Interviewer: The target is a GUN4 domain-containing protein from Microcystis: MTEETVLRSEKGINYTRLRDLLKACKWSEANGETINIFIRVCKTVDITEEDIDDFPCTDLLTIDRLWVRYSQGYFGFSTQMKMLQEIENREEFGNQVGWRMNDQWINSSKLRPDESAPIGHFPSIEIGVFMGDISDGKDWVSFSIQGSAMKIFSRIRACGLSKLLDIW

The starting minibinder is: MNKEETNKFIFEVFQLSDEILRDIRMSIAKGKAVPQFKKILREFTDIYLEFLDGKDKGDVEKMKEMHEKLLELQKRLKELMAANA

Modelled complex:
């Protein structure tokens, strides 16, 4: 199988734009396309943890394989999962993938530009709806990139994809 | 529209959509008129999904129609925000 590998979707998603952006090394635009794919699959801009618990396993596999293939392993959910397993500390993992700055977790407005994105930086997705940087002091009402990633990693494991993606 | 013009248009709609969504989420977090802001959020979601469908199909007329609906929604959003400032 070559670059003509069939891009599969349980939801009829057309992955050609994501593939083309990744082929062109347009990582930030590919991240935006990935977010829009999540919105289309979940049929909401208000993606919840429950929506991720039901995210189609075929589509997760397709998305991760595209990111890994065209970044030569530099990016992808499975790349991030391997790094987390080796580092074993969430703050240090966040520092290495560029999701922390000045000992604080970033939001999507602080994502690094393509030229300076460290290994594992993308995909970076904020799941959740309500509490960007303005909360009434209730941390549980805002979603973060790392919190969303933990939920996506959990879904990848629940899909039984660990062996196929070479993550433990 | 040529390919470059279409890509610029799509980017502009994404920027508008980000602004609308941010304003809706901030308004809900403030706790005033939450049902009305949630109604606007549902309308936004439907319009945005149709825009994304039009984008995937290269349907420029659908994309333009959805853009107009986003602009009208933003106007209604700003009026509701002002009424509950």
């Amino acid at each position: 199988m070559t670059e003509e590998t069939v891009l599969r979707s349980e939801k009829g998603i057309n992955y050609t734009r994501l593939r083309d952006l990744l082929k062109a090394c347009k990582w930030s635009e590919a991240n935006g396309e990935t977010i829009n794919i999540f919105i289309r699959v979940c049929k909401t801009v208000d993606i919840t943890e429950e929506d991720i618990d039901d995210f189609p396993c075929t589509d997760l596999l397709t998305i991760d394989r595209l990111w890994v293939r065209y970044s030569q392993g530099y990016f992808g959910f499975s790349t991030q999962m391997k790094m987390l397993q080796e580092i074993e500390n969430r703050e240090e993992f966040g520092n290495q993938v560029g999701w922390r700055m000045n000992d604080q977790w970033i939001n999507s407005s602080k994502l690094r530009p393509d030229e300076s994105a460290p290994i594992g930086h993308f995909p970076s997705i904020e799941i959740g709806v309500f509490m960007g940087d303005i909360s009434d002091g209730k941390d549980w009402v805002s979603f973060s990139i790392q919190g969303s990633a933990m939920k996506i990693f959990s879904r990848i494991r629940a899909c039984g994809l660990s062996k196929l993606l070479d993550i433990w | 529209m040529n390919k470059e013009e279409t890509n610029k248009f799509i980017f502009e709609v994404f920027q508008l959509s980000d602004e609308i969504l941010r304003d809706i989420r901030m308004s809900i977090a403030k706790g005033k008129a939450v049902p009305q802001f949630k109604k606007i959020l549902r309308e936004f979601t439907d319009i945005y999904l149709e825009f994304l469908d039009g984008k995937d199909k290269g349907d420029v007329e659908k994309m333009k129609e959805m853009h107009e609906k986003l602009l009208e929604l933003q106007k209604r959003l700003k009026e509701l925000m002002a009424a509950n400032a």

Designer: All structures and outcomes here are computed predictions, not laboratory measurements.

Interviewer: True or false: the Arg25→Ile/Ala29→Met variant should bind about as well as the starting design?

Designer: False; predicted binding is worse. Binder Ile25 still rests against target Phe130 but cannot make arginine's hydrogen bond to the target's Val45 backbone, a plausible cost. Binder position 29 makes no lasting contact either way.

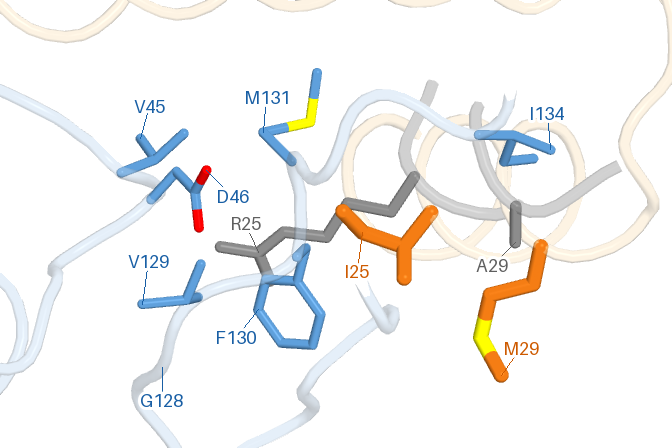
Arg25→Ile/Ala29→Met near target Val45 and Phe130, with old side chains gray, new ones orange and target residues blue. Here and below, any dashes link polar atoms that lie close in one sampled model; the description keeps to bonds found in a majority of the models.

Interviewer: Does Leu52→His/Lys55→Tyr help, hurt or do neither?

Designer: It hurts predicted binding badly. In the binder's second helix, Leu52 lies against target Asn36 and Arg40, and Lys55 pairs with target Glu33. The variant cannot be placed reliably, so neither change can be singled out.

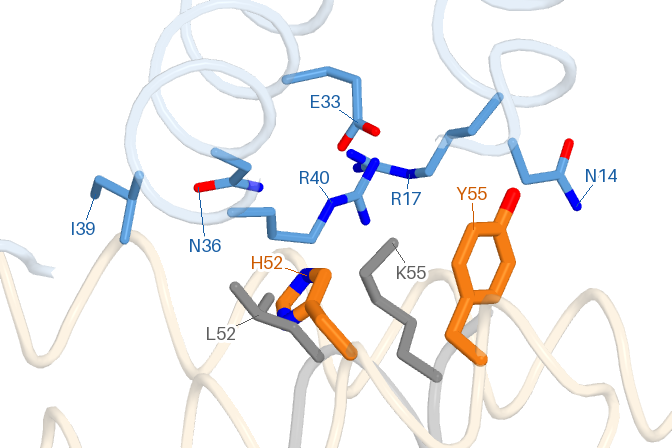
Leu52→His/Lys55→Tyr near target Glu33, Asn36 and Arg40.

Interviewer: Would Phe14→His/Asp46→Glu leave binding unaffected?

Designer: No, predicted binding rises, and this becomes the working design. Binder Phe14 only grazes target Asn36, whereas the smaller histidine settles against target Gly32 and Ile35. The binder shifts, and its Lys3, Glu4 and Ile10 gain contacts with target Asp20, Lys26 and Arg17, respectively. Binder position 46 stays out of contact, so histidine is the likelier cause, though unproven.

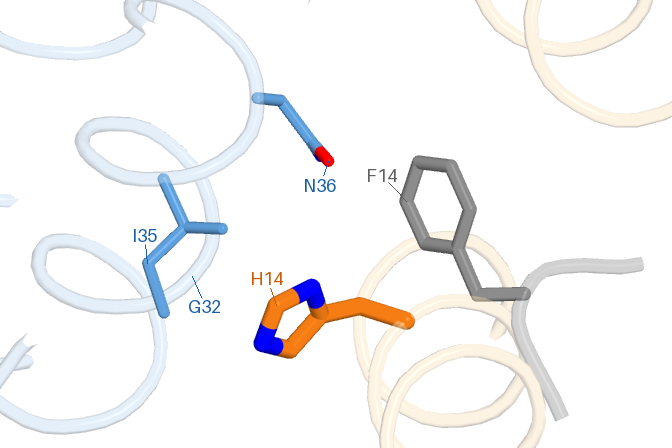
Phe14→His near target Gly32, Ile35 and Asn36.

Interviewer: If we make Leu41→Arg/Leu52→Asn, do we lose affinity?

Designer: Yes, predicted affinity falls sharply. Binder Arg41 adds a salt bridge to target Asp46, but polar Asn52 gives up leucine's snug fit against target Asn36, Ile39 and Arg40. Binder Phe11 and His14 lose packing too. Those losses may outweigh the new charge pair.

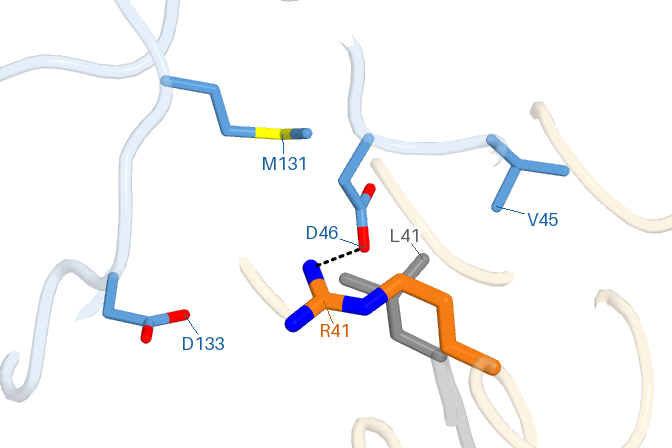
Leu41→Arg near target Val45 and Asp46.

Interviewer: Is Ala29→Glu/Leu52→Ser deleterious?

Designer: Yes, strongly so in the prediction. Binder residue 29 moves from target Trp140 to Lys138, and little Ser52 only brushes target Asn36. The binder shifts, breaking the salt bridges from its Lys3 and Glu4. Losing leucine's bulk is again a suspect.

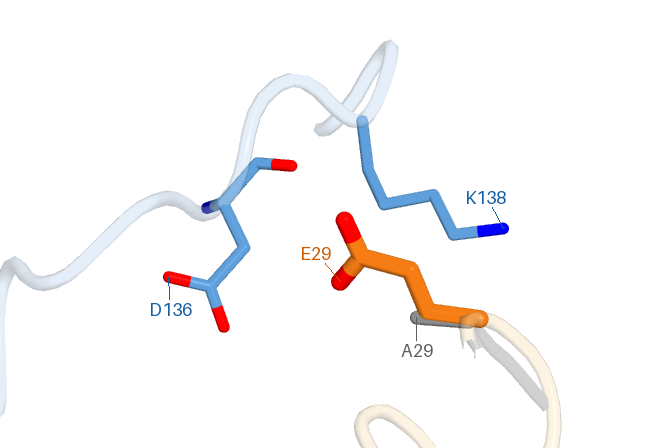
Ala29→Glu near target Asp136 and Lys138, with the old binder superimposed on the new pose.

Interviewer: True or false: Leu52→Tyr should match the working design?

Designer: False; predicted binding is far worse, with no dependable placement. This change stands alone, so binder position 52 itself matters. With the histidine, asparagine and serine variants, it suggests that target Asn36, Ile39 and Arg40 suit a medium-sized aliphatic partner.

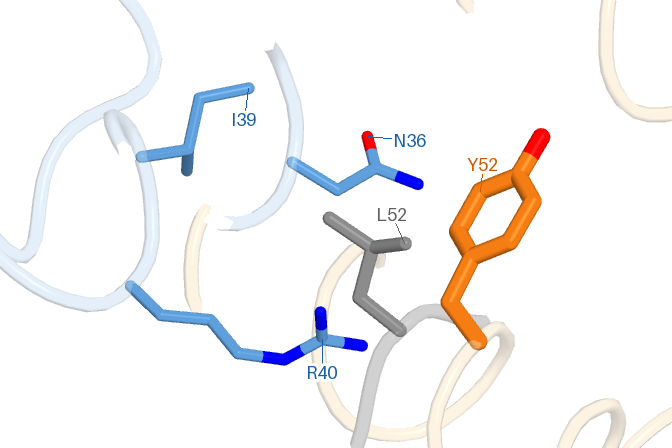
Leu52→Tyr near target Asn36, Ile39 and Arg40.

Interviewer: How do you rate Arg22→Asn?

Designer: It greatly hurts predicted binding. From the binder's first helix, Arg22 hydrogen-bonds to Ser108 in a target loop. Asparagine holds no contact, probably because it is too short.

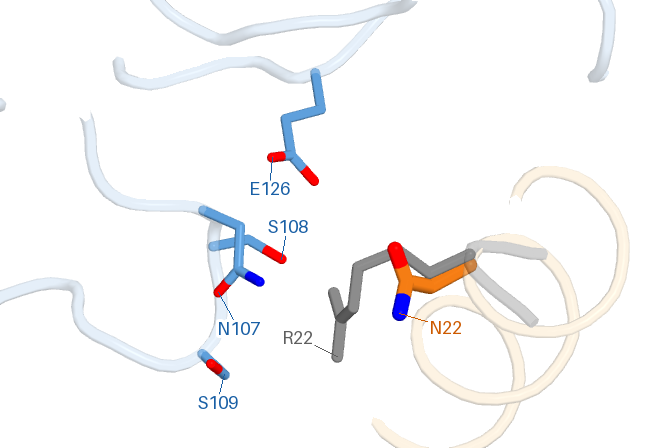
Arg22→Asn near target Ser108 and Ser109.

Interviewer: Would binding be unchanged by Phe44→Leu/Glu65→Lys?

Designer: No, it is predicted to rise, and both changes join the working design. Binder Leu44 touches target Val45 as phenylalanine does, while position 65, in the third helix, stays off the interface. Binder Thr45 gains packing on target Thr44 and a hydrogen bond to the target's Val45 backbone, but binder Arg25 loses its bond to that backbone and Glu4 its salt bridge. These trades don't clearly explain the gain.

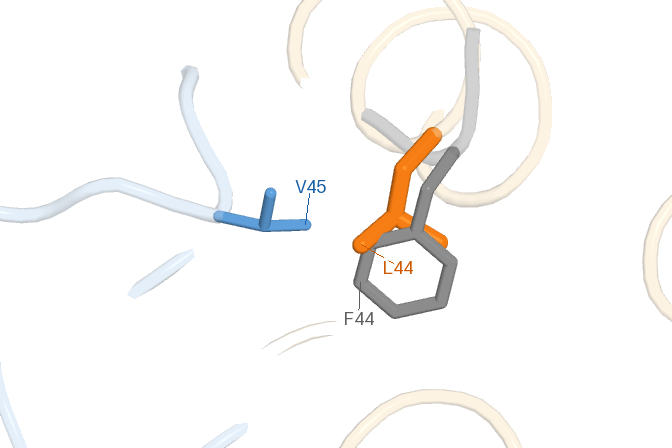
Phe44→Leu beside target Val45.

Interviewer: Does Ile10→Lys/Arg25→Tyr cost affinity?

Designer: Yes, predicted affinity plunges. Binder Lys10 loses isoleucine's contact with target Arg17, perhaps through charge repulsion. Binder Arg25 now forms a salt bridge with target Asp46; tyrosine substitutes a hydrogen bond and touches target Val141 and Phe143. Either change could be responsible.

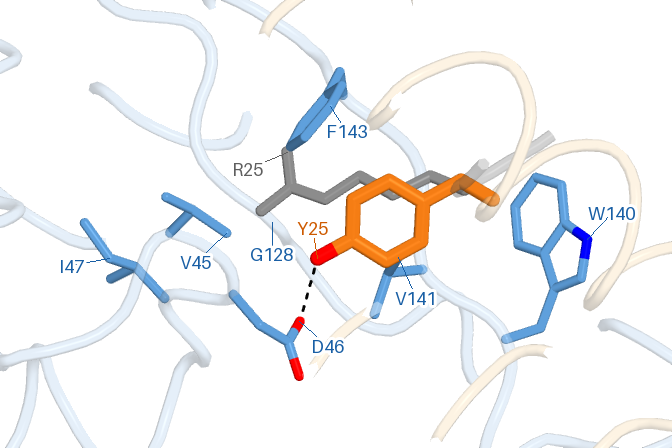
Arg25→Tyr near target Asp46, Val141 and Phe143.

Interviewer: Is Arg25→Asn harmful?

Designer: Yes, predicted binding is worse. Binder Asn25 touches target Val129 but forfeits the salt bridge to target Asp46. Isoleucine, tyrosine and asparagine all lack arginine's long, positively charged reach, which this site seems to favor.

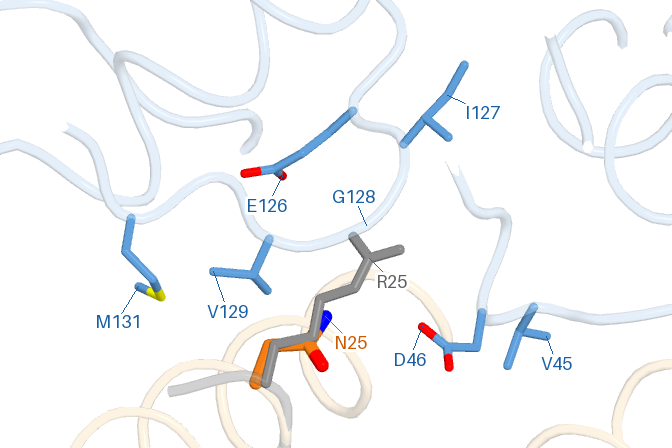
Arg25→Asn near target Asp46 and Val129.

Interviewer: True or false: Phe11→Arg/Lys55→Arg should bind about as well as the working design?

Designer: True, the predictions are about equal, and the changes aren't kept. Binder Arg11 loses phenylalanine's packing on target Ser28 and Glu29, and several neighboring contacts go too. Binder Arg55 preserves the salt bridge to target Glu33 and leans on target Arg17, despite the like charge. Gains and losses may cancel.

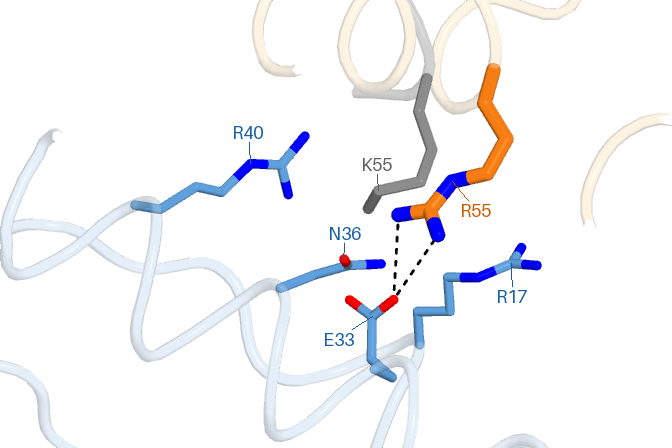
Lys55→Arg near target Arg17, Glu33 and Arg40.

Interviewer: Does His14→Asn/Asp18→Met help or hurt?

Designer: It hurts severely in the prediction. Binder Asn14 loses histidine's fit against target Gly32 and Ile35, and Met18 loses aspartate's hydrogen bond to target Ser108. The binder shifts, and its Asn7, Ile10 and Phe11 shed contacts. Both changes may loosen the first helix.

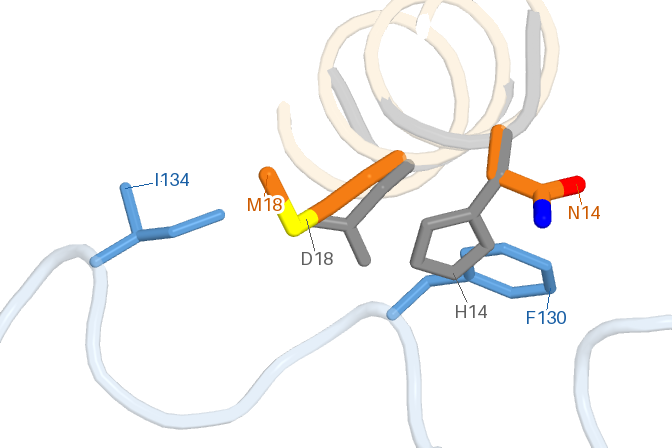
His14→Asn/Asp18→Met with target Phe130 and Ile134, the old binder superimposed on the new pose.

Interviewer: Would Phe11→Glu/Thr45→Ser leave binding as it is?

Designer: No, predicted binding drops steeply. Binder Glu11 loses the ring's packing and could be repelled by target Glu29. Binder Ser45 keeps the bond to the target's Val45 backbone but swaps packing on target Thr44 for a hydrogen bond. The Arg11 variant loses the same ring contacts and holds level, so the negative charge or threonine's missing methyl may matter more.

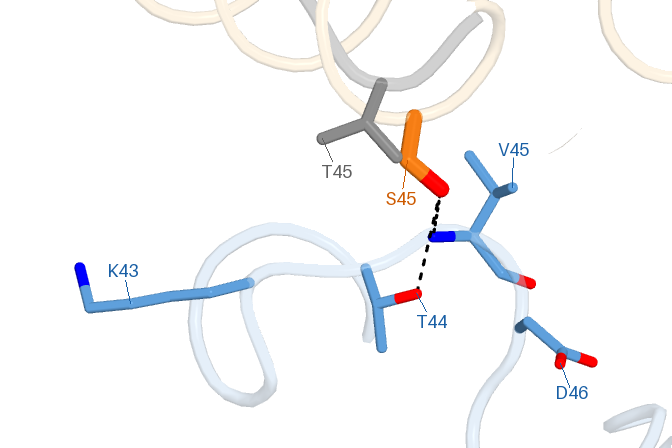
Thr45→Ser near target Thr44 and Val45.

Interviewer: Do we lose affinity with Lys55→Arg/Asp56→Tyr?

Designer: Yes, predicted affinity falls a long way. The binder docks differently, without the salt bridges from its Lys55 to target Glu33 and its Asp56 to target Arg40. Since Arg55 is tolerated in another pairing, losing the acid at 56 is the likelier cause.

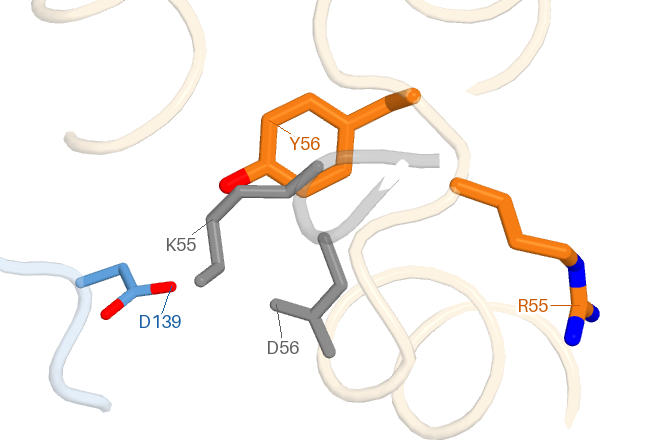
Lys55→Arg/Asp56→Tyr with target Asp139, the old binder superimposed on the new pose.

Interviewer: Is Asp18→Pro deleterious?

Designer: Yes, predicted binding is much weaker. Binder Pro18 loses the hydrogen bond to target Ser108 and may distort the first helix. The pose shifts and binder Asn7, Ile10 and Phe11 lose contacts, as in the Met18 variant, so aspartate may help anchor this helix.

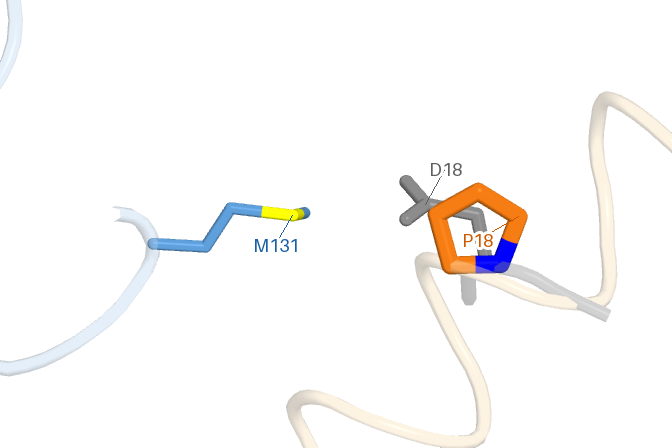
Asp18→Pro with target Met131, the old binder superimposed on the new pose.

Interviewer: True or false: Tyr48→Phe should bind about like the working design?

Designer: False; it is predicted to bind far worse. The ring at binder position 48 still meets target Ile39 and Val45, but the hydrogen bond and packing with target Asn36 disappear. Only a hydroxyl is removed, so that bond is probably important.

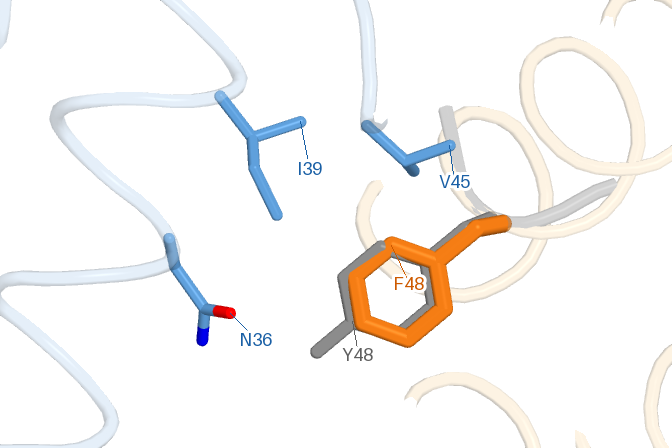
Tyr48→Phe near target Asn36, Ile39 and Val45.

Interviewer: How do you rate Ser17→Glu?

Designer: It helps predicted binding and enters the working design. Binder Ser17 has no lasting contact, while the longer glutamate reaches target Val45, presumably with its nonpolar stem. Binder Glu4 also regains its salt bridge to target Lys26.

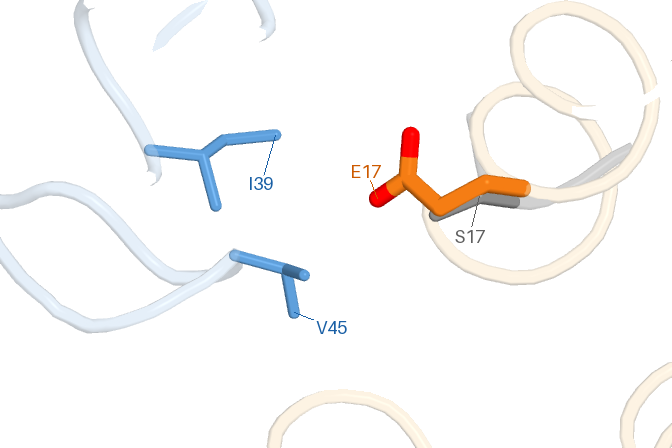
Ser17→Glu near target Ile39 and Val45.

Interviewer: Which design is best overall?

Designer: The one carrying Phe14→His/Ser17→Glu/Phe44→Leu/Asp46→Glu/Glu65→Lys, predicted to bind far better than the start, with a confidently modelled interface: MNKEETNKFIFEVHQLEDEILRDIRMSIAKGKAVPQFKKILRELTEIYLEFLDGKDKGDVEKMKKMHEKLLELQKRLKELMAANA

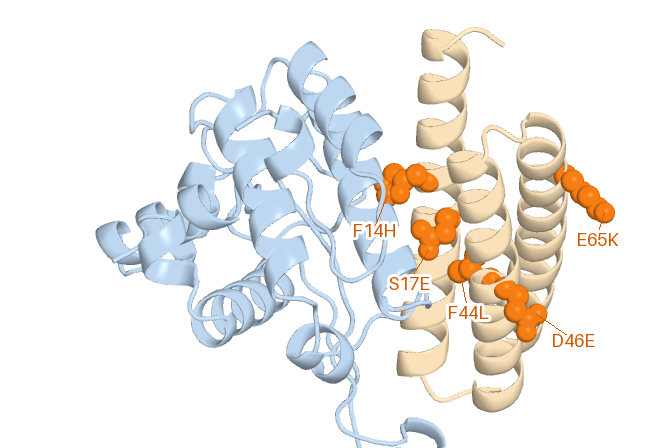
The final complex, with the target pale blue, the binder pale orange and side chains that differ from the start as orange spheres.

Interviewer: What does this target want from a binder?

Designer: The predictions favor two helices that combine close packing with well-placed polar groups. On the binder's second helix, keep aliphatic Leu52 against target Asn36, Ile39 and Arg40, and Tyr48 with its hydroxyl on target Asn36. Surround target Val45 with binder Glu17, Leu21, Leu44 and Thr45. On the first helix, keep Asp18 and Arg22 bonding to target Ser108, and Arg25 paired with target Asp46.

Paired changes give weaker support for binder His14 against target Gly32 and Ile35, a positive residue at 55 facing target Glu33, and an acid at 56 facing target Arg40. Avoid small, polar or aromatic replacements for binder Leu52, shortening Arg22 or Arg25, removing the Tyr48 hydroxyl, and proline at 18.